The surface the binder covers is a largely helical patch of a DinB-like domain-containing protein from unclassified Chloroflexota, where arginines and glutamates crowd around greasy side chains, with a short loop at one edge. Structures and effects alike are calculated from modelled interfaces; nothing here is measured at the bench.

Target sequence: MTVSDRAAALADEFQERFATLDRLLQPLTTAQWALPCSGEGWPVGYVAHHIGQGIVRPRGWIEQVLVGEEPFAFDWEVTHELNRRRSARLGLPPRDETLRFLKVTAEHFGALVRSLSDEQLDRIGFAQRDARRDVAWVVKLVMRHIDEHRAGILGAIAGGGQRGGH
Binder, the first parent sequence: MKRGRRVSREELEEIQRKIRRLKAIMKRDGELSPAEIEEAKRLYATLTRAANRQPVDIQEAIFDFYLEAAEGGNEGLYSAMSDSLR

Modelled complex:
Amino acid sequence: MTVSDRAAALADEFQERFATLDRLLQPLTTAQWALPCSGEGWPVGYVAHHIGQGIVRPRGWIEQVLVGEEPFAFDWEVTHELNRRRSARLGLPPRDETLRFLKVTAEHFGALVRSLSDEQLDRIGFAQRDARRDVAWVVKLVMRHIDEHRAGILGAIAGGGQRGGH
Amino acid sequence: MKRGRRVSREELEEIQRKIRRLKAIMKRDGELSPAEIEEAKRLYATLTRAANRQPVDIQEAIFDFYLEAAEGGNEGLYSAMSDSLR
Repeated sequence: MTVSDRAAALADEFQERFATLDRLLQPLTTAQWALPCSGEGWPVGYVAHHIGQGIVRPRGWIEQVLVGEEPFAFDWEVTHELNRRRSARLGLPPRDETLRFLKVTAEHFGALVRSLSDEQLDRIGFAQRDARRDVAWVVKLVMRHIDEHRAGILGAIAGGGQRGGH
Repeated sequence: MKRGRRVSREELEEIQRKIRRLKAIMKRDGELSPAEIEEAKRLYATLTRAANRQPVDIQEAIFDFYLEAAEGGNEGLYSAMSDSLR
């Protein structure tokens, strides 16, 4: 396997970001798992599951580009509908199953990222209106999504459940 | 079509057939044959590539495979299927 220094660095960064999330989630009690996050109103456990969804979906965007397909055309209406359907159906997902989903999904995403060449990282993998973003940017978007929701979980656990200054 | 390429009825029917076939393979009692494993890999790769173009109900059906594989003890099959995408 040919290793890109950029890909290895991104994979390492992602894996550290996930490890930070995992350390937050591991000691949560059943009561904490059910606490509502502000902003979304979702319980902590669903927000954790939603982070995993935000790894799976961009993985598909990257894989689309790897086989020569058009960059993913992002659509907020579709994204909001997916979020609505999943939150309604999944509710408060079981803790152990969610942690397992997160671990497996993160392992596969990290391995995918580490396998990418410099050329693949520079391919356009995301499109929204006039904006076009490369695969490297998509990997960073996944990490930003983790950070945003991790902060929401921290806020809920601190008993502050308050709107996060937004 | 709202914001992207519209999926034809024929493509939708083909995707749904692939979903049903992959579900059938994943639910088999006993060990899967090498041929069944290779078929599962091809189906998984195809569905993963197509997923984001599908209507939301089909995207949810494909997503359910990821959950079932990760949660249901088929981690080895899920890993093998995921490796085929690299």

The binder is an 86-residue minibinder, numbered like the target along the chain shown. In the starting model, its third helix does much of the work. Binder Glu60 forms salt bridges with target Arg86 and Arg89, and binder Asp64 with Arg89. Binder Phe63 packs among target His49, Gln53, Val56, Arg86 and Phe101, while binder Tyr66 rests on Val56. On the fourth helix, binder Ser82 hydrogen-bonds to target Arg59 and binder Leu85 packs on Glu63. Which changes would strengthen this arrangement?

Q: What happens with p.Gln59Asp + p.Glu60Arg + p.Phe63Trp, three substitutions close together on the third helix?

A: Computed binding goes down sharply, and the parent sequence stays as it is. The model no longer settles on a reliable docking, so the new side chains have no contacts worth reading. What is at stake is clear from the parent: Gln59 packs on target Leu82, Glu60 pairs with Arg86 and Arg89, and Phe63 fills a mostly greasy site. Arg60 would bring positive charge towards target arginines, a likely source of repulsion, but this variant cannot divide the blame among its three changes.

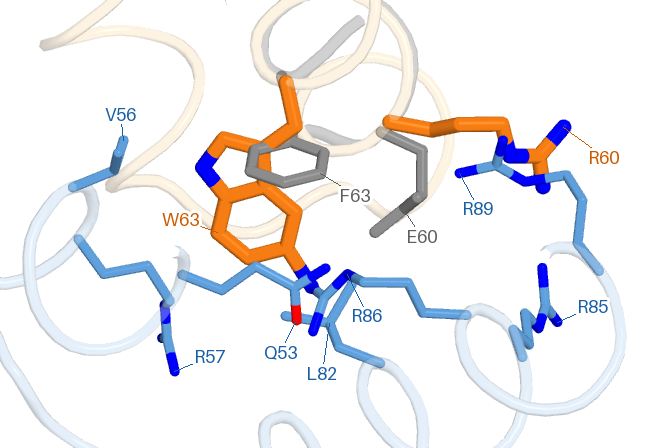
Close-up of p.Glu60Arg and p.Phe63Trp, with the old side chains gray, the new ones orange and the target's residues, including Val56, Arg86 and Arg89, blue. Throughout, dashed lines are the polar contacts of just the one model drawn; a bond that most other predictions lack is treated as absent in the text.

Q: And p.Tyr66Trp, one aromatic residue for another near the end of the third helix?

A: Predicted affinity rises sharply, and Trp66 is carried forward in the new parent sequence. Tyr66 packs on target Val56; Trp66 packs on Arg57 and Gly60 instead. The larger aromatic surface probably suits this spot better. Other contacts change too: binder Tyr44 now packs on target Glu63, and Thr48 on Gln64, while Ala70 gives up Phe101 and Val104.

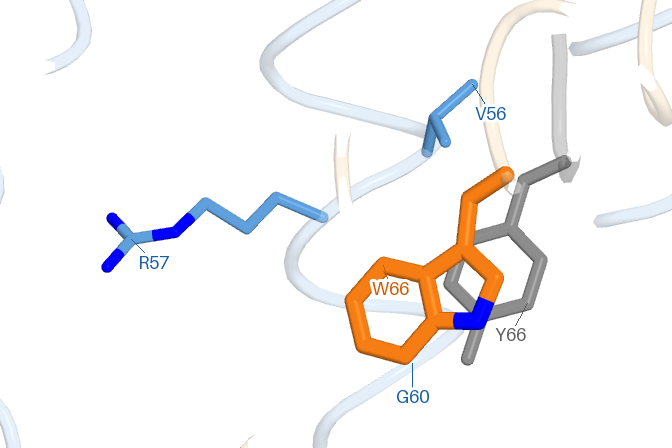
Close-up of p.Tyr66Trp with target Val56, Arg57 and Gly60.

Q: Tyr44 lies on the second helix. Does p.Tyr44Lys, which trades its ring for a positive charge, help?

A: No: computed binding goes down, though not drastically, and Tyr44 stays. In the parent sequence, Tyr44 both packs on and hydrogen-bonds to target Glu63. Lys44 keeps hold of Glu63 through a salt bridge, but it also sits near target Arg59, a like charge that plausibly offsets the gain. Binder Arg53 loses its salt bridge with target Glu70 as well.

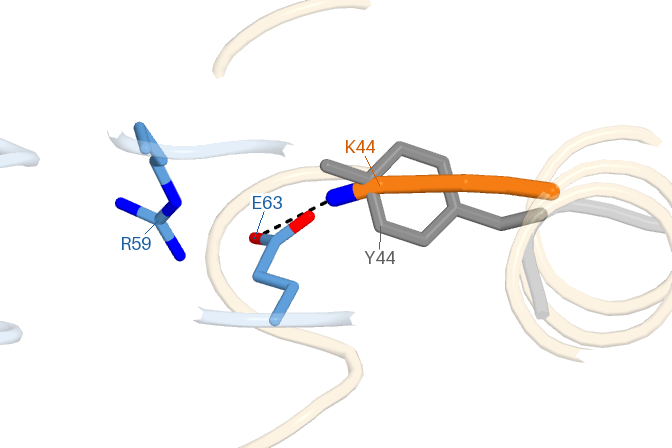
Close-up of p.Tyr44Lys with target Arg59 and Glu63.

Q: What of p.Val56Leu + p.Asp57Tyr, neighbors at the start of the third helix?

A: Predicted affinity falls sharply, so neither substitution is kept. Val56 packs on target Val78, Glu81, Leu82 and Arg85; Leu56 keeps the first three but loses Arg85. Asp57 has a salt bridge with that same arginine, whereas Tyr57 finds no lasting partner. Losing a negative charge opposite Arg85 is a likely part of the cost, though the pair was changed together and the shares cannot be separated.

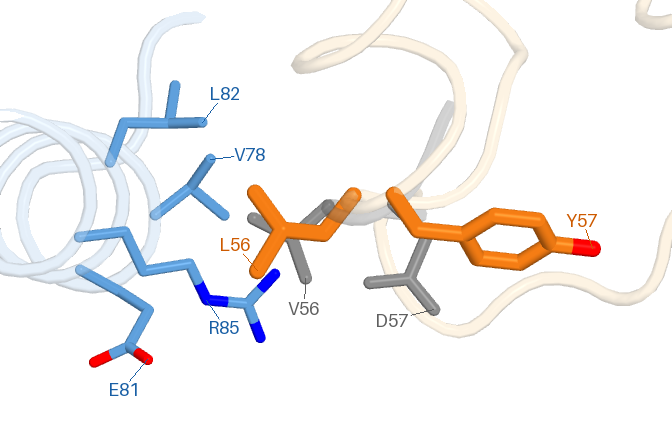
Close-up of p.Val56Leu and p.Asp57Tyr with target Val78, Glu81, Leu82 and Arg85.

Q: Can a residue away from the interface matter? Consider p.Leu22Ile on the first helix.

A: Computed binding stays about level, and the parent sequence keeps Leu22. Neither leucine nor isoleucine has a lasting contact with the target. The two are similar in size and greasiness, which fits the flat result. Small gains elsewhere, such as binder Glu71 hydrogen-bonding to target His49, bring no clear benefit.

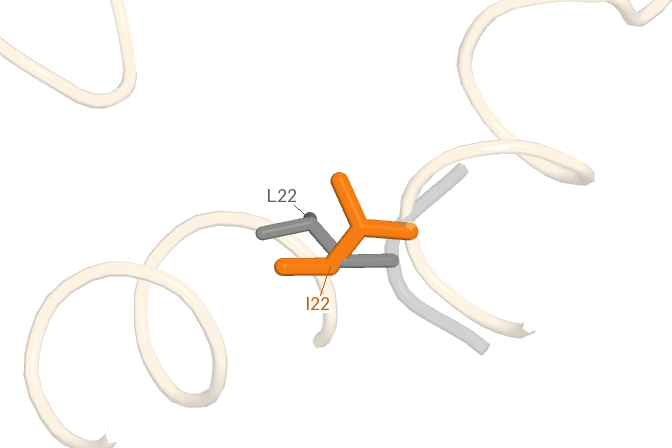
Close-up of p.Leu22Ile, with no target residue close enough to be drawn.

Q: What if a side chain near the end of the fourth helix is cut short, as in p.Leu85Ala?

A: Predicted affinity falls sharply; Leu85 remains. In the parent sequence it packs on target Glu63 and Val67, but with Ala85 the model finds no dependable docking. Alanine offers much less greasy surface, which probably leaves this contact too weak.

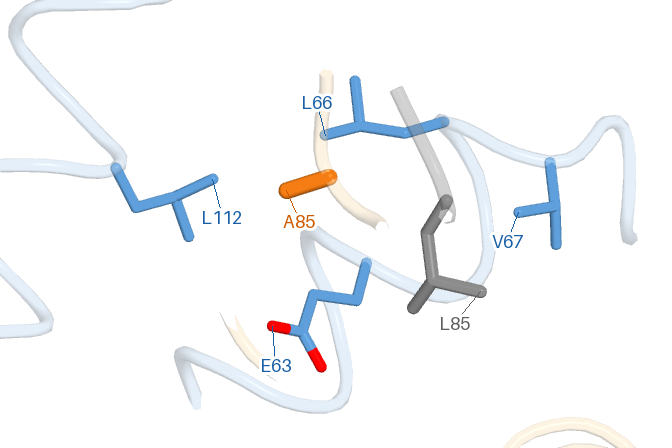
Close-up of p.Leu85Ala with target Glu63, Leu66, Val67 and Leu112.

Q: If a positive charge is one test of position 44, what does a negative one do, in p.Tyr44Asp?

A: Computed binding goes down sharply, and Tyr44 stays again. Asp44 gains a salt bridge with target Arg59 but loses both of tyrosine's contacts with Glu63, and the whole binder shifts on the surface. Lysine and aspartate each form a salt bridge here, yet neither replaces tyrosine. Its aromatic bulk, which both lack, may be what counts.

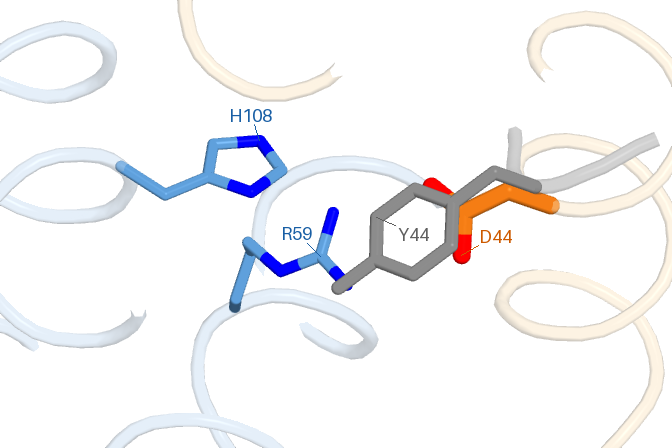
Close-up of p.Tyr44Asp with target Arg59 and His108.

Q: Now a charge reversal in the middle of the third helix: what does p.Glu60Arg do by itself?

A: Predicted affinity falls sharply, and Glu60 is retained. The parent's Glu60 packs on target Leu82 and pairs with Arg85 and Arg89; with Arg60, no trustworthy docking emerges. Placing positive charge among arginines likely repels where glutamate attracts. This variant shows that the single reversal is enough for a large loss, something the opening trio could not establish.

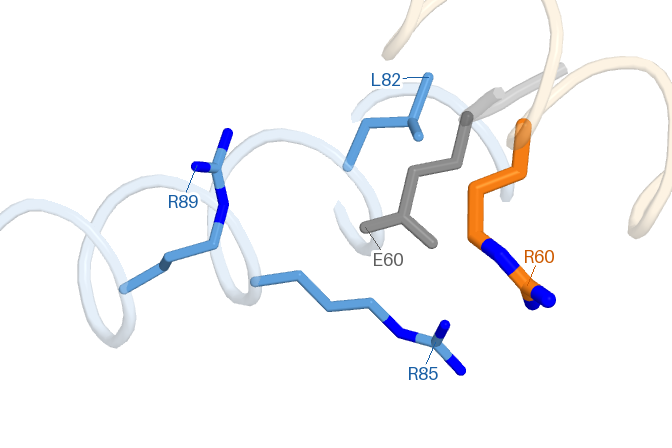
Close-up of p.Glu60Arg with target Leu82, Arg85 and Arg89.

Q: Phe63 is one helical turn from Glu60. Would p.Phe63His, a smaller and more polar ring, serve there?

A: Computed binding goes down sharply, so phenylalanine stays. Phe63 packs on target Gln53, Val56 and Arg57, while His63 keeps only Arg57. The loss of greasy surface is a reasonable explanation. Nearby, binder Asn52 also gives up its packing on target Gln64 and its side-chain hydrogen bonds to the backbone of Pro71 and Ala73.

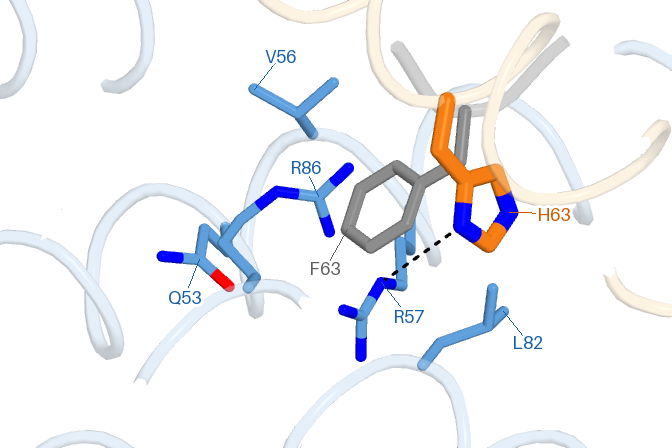
Close-up of p.Phe63His with target Gln53, Val56, Arg57, Leu82 and Arg86.

Q: What about p.Leu22Ile + p.Ala24Glu + p.Ala69Leu, two substitutions on the first helix and one on the third?

A: Predicted affinity is essentially unchanged, and none of the three is carried forward. No position involved has a lasting target contact before or after. Elsewhere, binder Arg53 loses its salt bridge with target Glu70, and Ala70 gains packing on Phe101. The contacts do not show why these shifts leave the total flat.

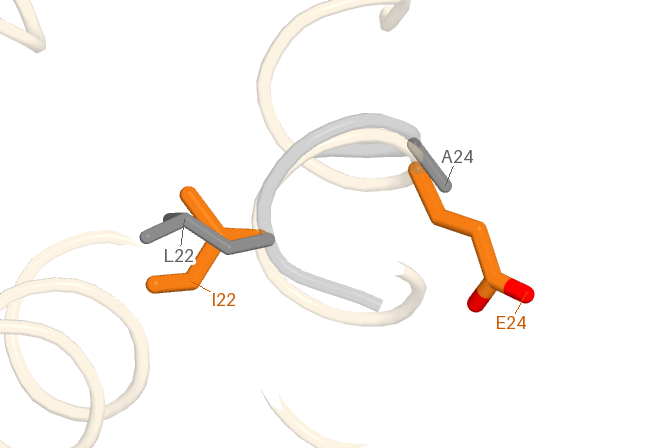
Close-up of p.Leu22Ile and p.Ala24Glu, with no target residue close enough to be drawn.

Q: Back at the end of the fourth helix, can length make up for greasiness in p.Leu85Lys?

A: It cannot, by this prediction: computed binding goes down sharply and Leu85 stays. Lys85 has no lasting target contact, whereas leucine packs on Glu63 and Val67. Binder Tyr44 loses its hold on Glu63 too. Lysine is long but charged, and alanine is greasy but small; the site seems to want a side chain that is both sizeable and nonpolar.

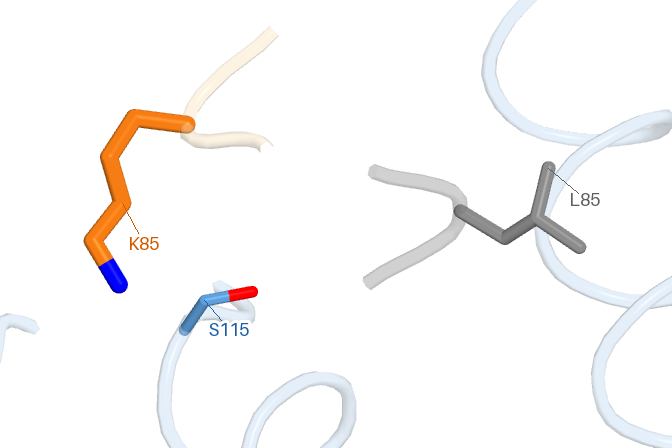
Close-up of p.Leu85Lys with target Ser115.

Q: Asp64 also sits on the third helix. What follows from p.Asp64Met, a greasy side chain for an acidic one?

A: Predicted affinity falls sharply, and the aspartate is kept. Asp64 holds salt bridges with target Arg86 and Arg89; Met64 packs on Leu90 instead. That new contact evidently does not compensate, probably because the arginines lose their negative partner.

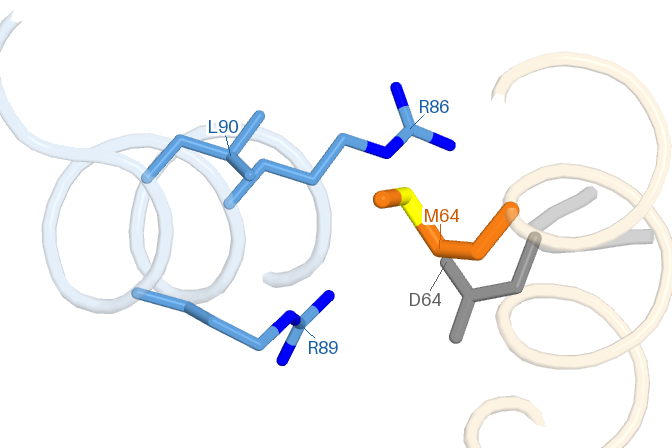
Close-up of p.Asp64Met with target Arg86, Arg89 and Leu90.

Q: How does p.Asn52Met + p.Glu60Arg + p.Glu71Arg fare, with one substitution in a loop and two on the third helix?

A: Computed binding goes down sharply, leaving the parent sequence unchanged. Again the model offers no reliable docking. Asn52 had hydrogen-bonded through its side chain to the backbone of target Glu70, Pro71 and Ala73, and Glu71 had packed on Phe101. Since p.Glu60Arg alone already brings a large loss, its likely charge repulsion may suffice here; the effects of the other two remain unknown.

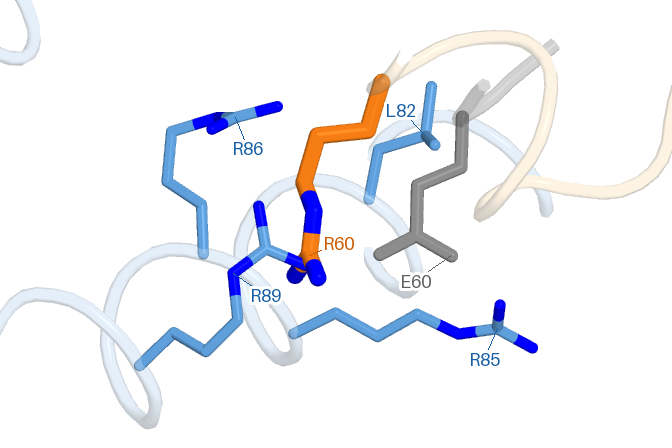
Close-up of p.Glu60Arg with target Leu82, Arg85, Arg86 and Arg89.

Q: What does p.Ala61Leu + p.Ser82Arg do, with one substitution on the third helix and one on the fourth?

A: Predicted affinity rises plainly, and both changes enter the parent sequence. Ser82 hydrogen-bonds to target Arg59 and Glu63. Arg82 packs on Glu63 and hydrogen-bonds to the backbone of His108. A longer, positive side chain beside a glutamate is a plausible benefit. Leu61 touches nothing on the target, but as the two arrive together, its share stays open.

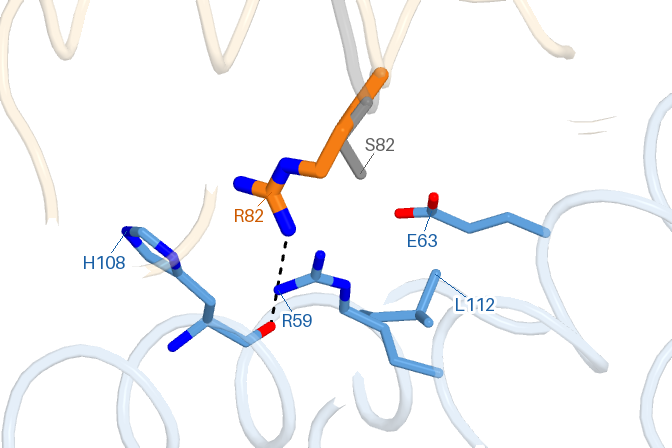
Close-up of p.Ser82Arg with target Arg59, Glu63, His108 and Leu112.

Q: Does this parent tolerate p.Asp57Gly + p.Glu60Leu + p.Arg82Gln, which removes three charges?

A: Computed binding goes down sharply, and all three charged residues stay. No dependable docking survives. The parent's Asp57 pairs with target Arg85, Glu60 with Arg85 and Arg89, and Arg82 packs on Glu63. Removing two acids that face arginines probably hurts, but the variant does not isolate any one change.

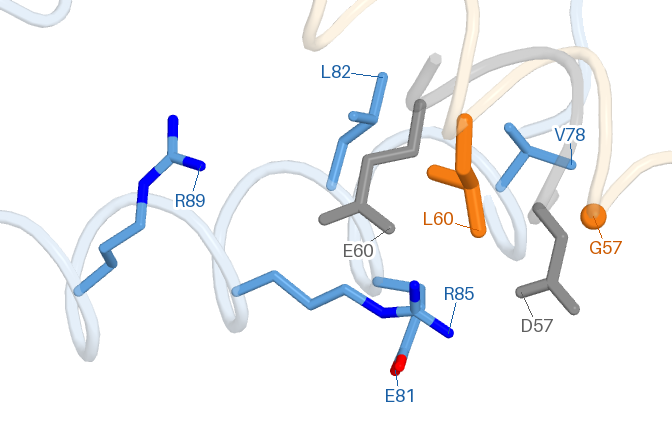
Close-up of p.Asp57Gly and p.Glu60Leu with target Val78, Glu81, Leu82, Arg85 and Arg89.

Q: And p.Ala24Glu + p.Ala50Ile + p.Ala69Leu, spread over the first, second and third helices?

A: Predicted affinity rises plainly, and all three are carried forward. Glu24 and Ile50 make no lasting target contact; Leu69 only grazes Arg59, Val104 and His108. Elsewhere, Thr48 gains a backbone hydrogen bond to target Gln64, and Phe63 regains Val56. Extra greasy surface at Leu69 may help slightly, but the contacts do not settle the matter. Glu24 and Leu69 brought no gain earlier alongside Ile22, in a different parent.

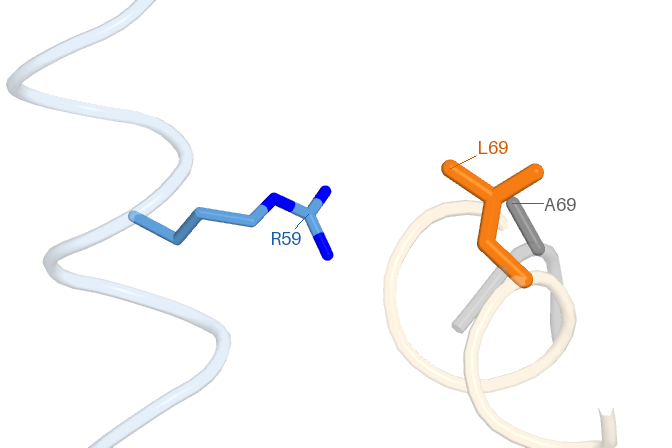
Close-up of p.Ala69Leu with target Arg59.

That last parent sequence is the overall best, with predicted affinity far above the starting design. It carries p.Ala24Glu + p.Ala50Ile + p.Ala61Leu + p.Tyr66Trp + p.Ala69Leu + p.Ser82Arg.

Best design: MKRGRRVSREELEEIQRKIRRLKEIMKRDGELSPAEIEEAKRLYATLTRIANRQPVDIQELIFDFWLELAEGGNEGLYSAMRDSLR

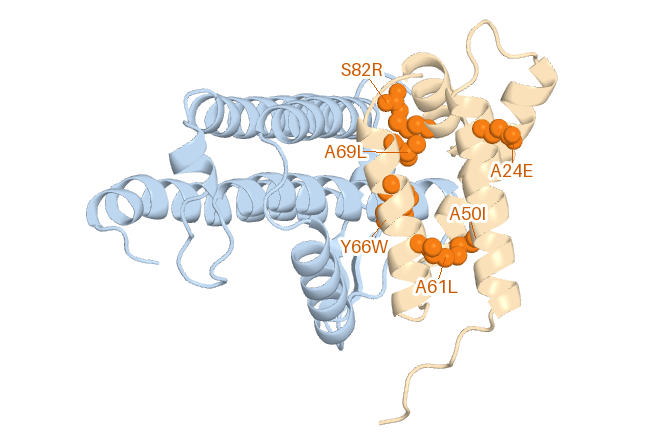
The whole final complex, with the target pale blue, the binder pale orange and the side chains that differ from the start shown as orange spheres.

What, then, does this target want from a binder? The predictions favor negative charge facing its arginines. Glu60 should stay acidic, since arginine there is costly even alone, and Asp64 is not replaced by a greasy methionine. Asp57 probably belongs with them, though it was only ever changed in company. Between these acids the surface favors nonpolar bulk: phenylalanine at 63 rather than histidine, and leucine at 85 rather than alanine or lysine. Tryptophan at 66 is the clearest single gain, and tyrosine at 44 outperforms either charge tried. Arginine at 82, near target Glu63, looks favorable, but it arrived with Leu61. The helpful set of Glu24, Ile50 and Leu69 likewise cannot be credited residue by residue. What to avoid is positive charge at position 60, and trimmed or polar side chains where the binder needs greasy contact.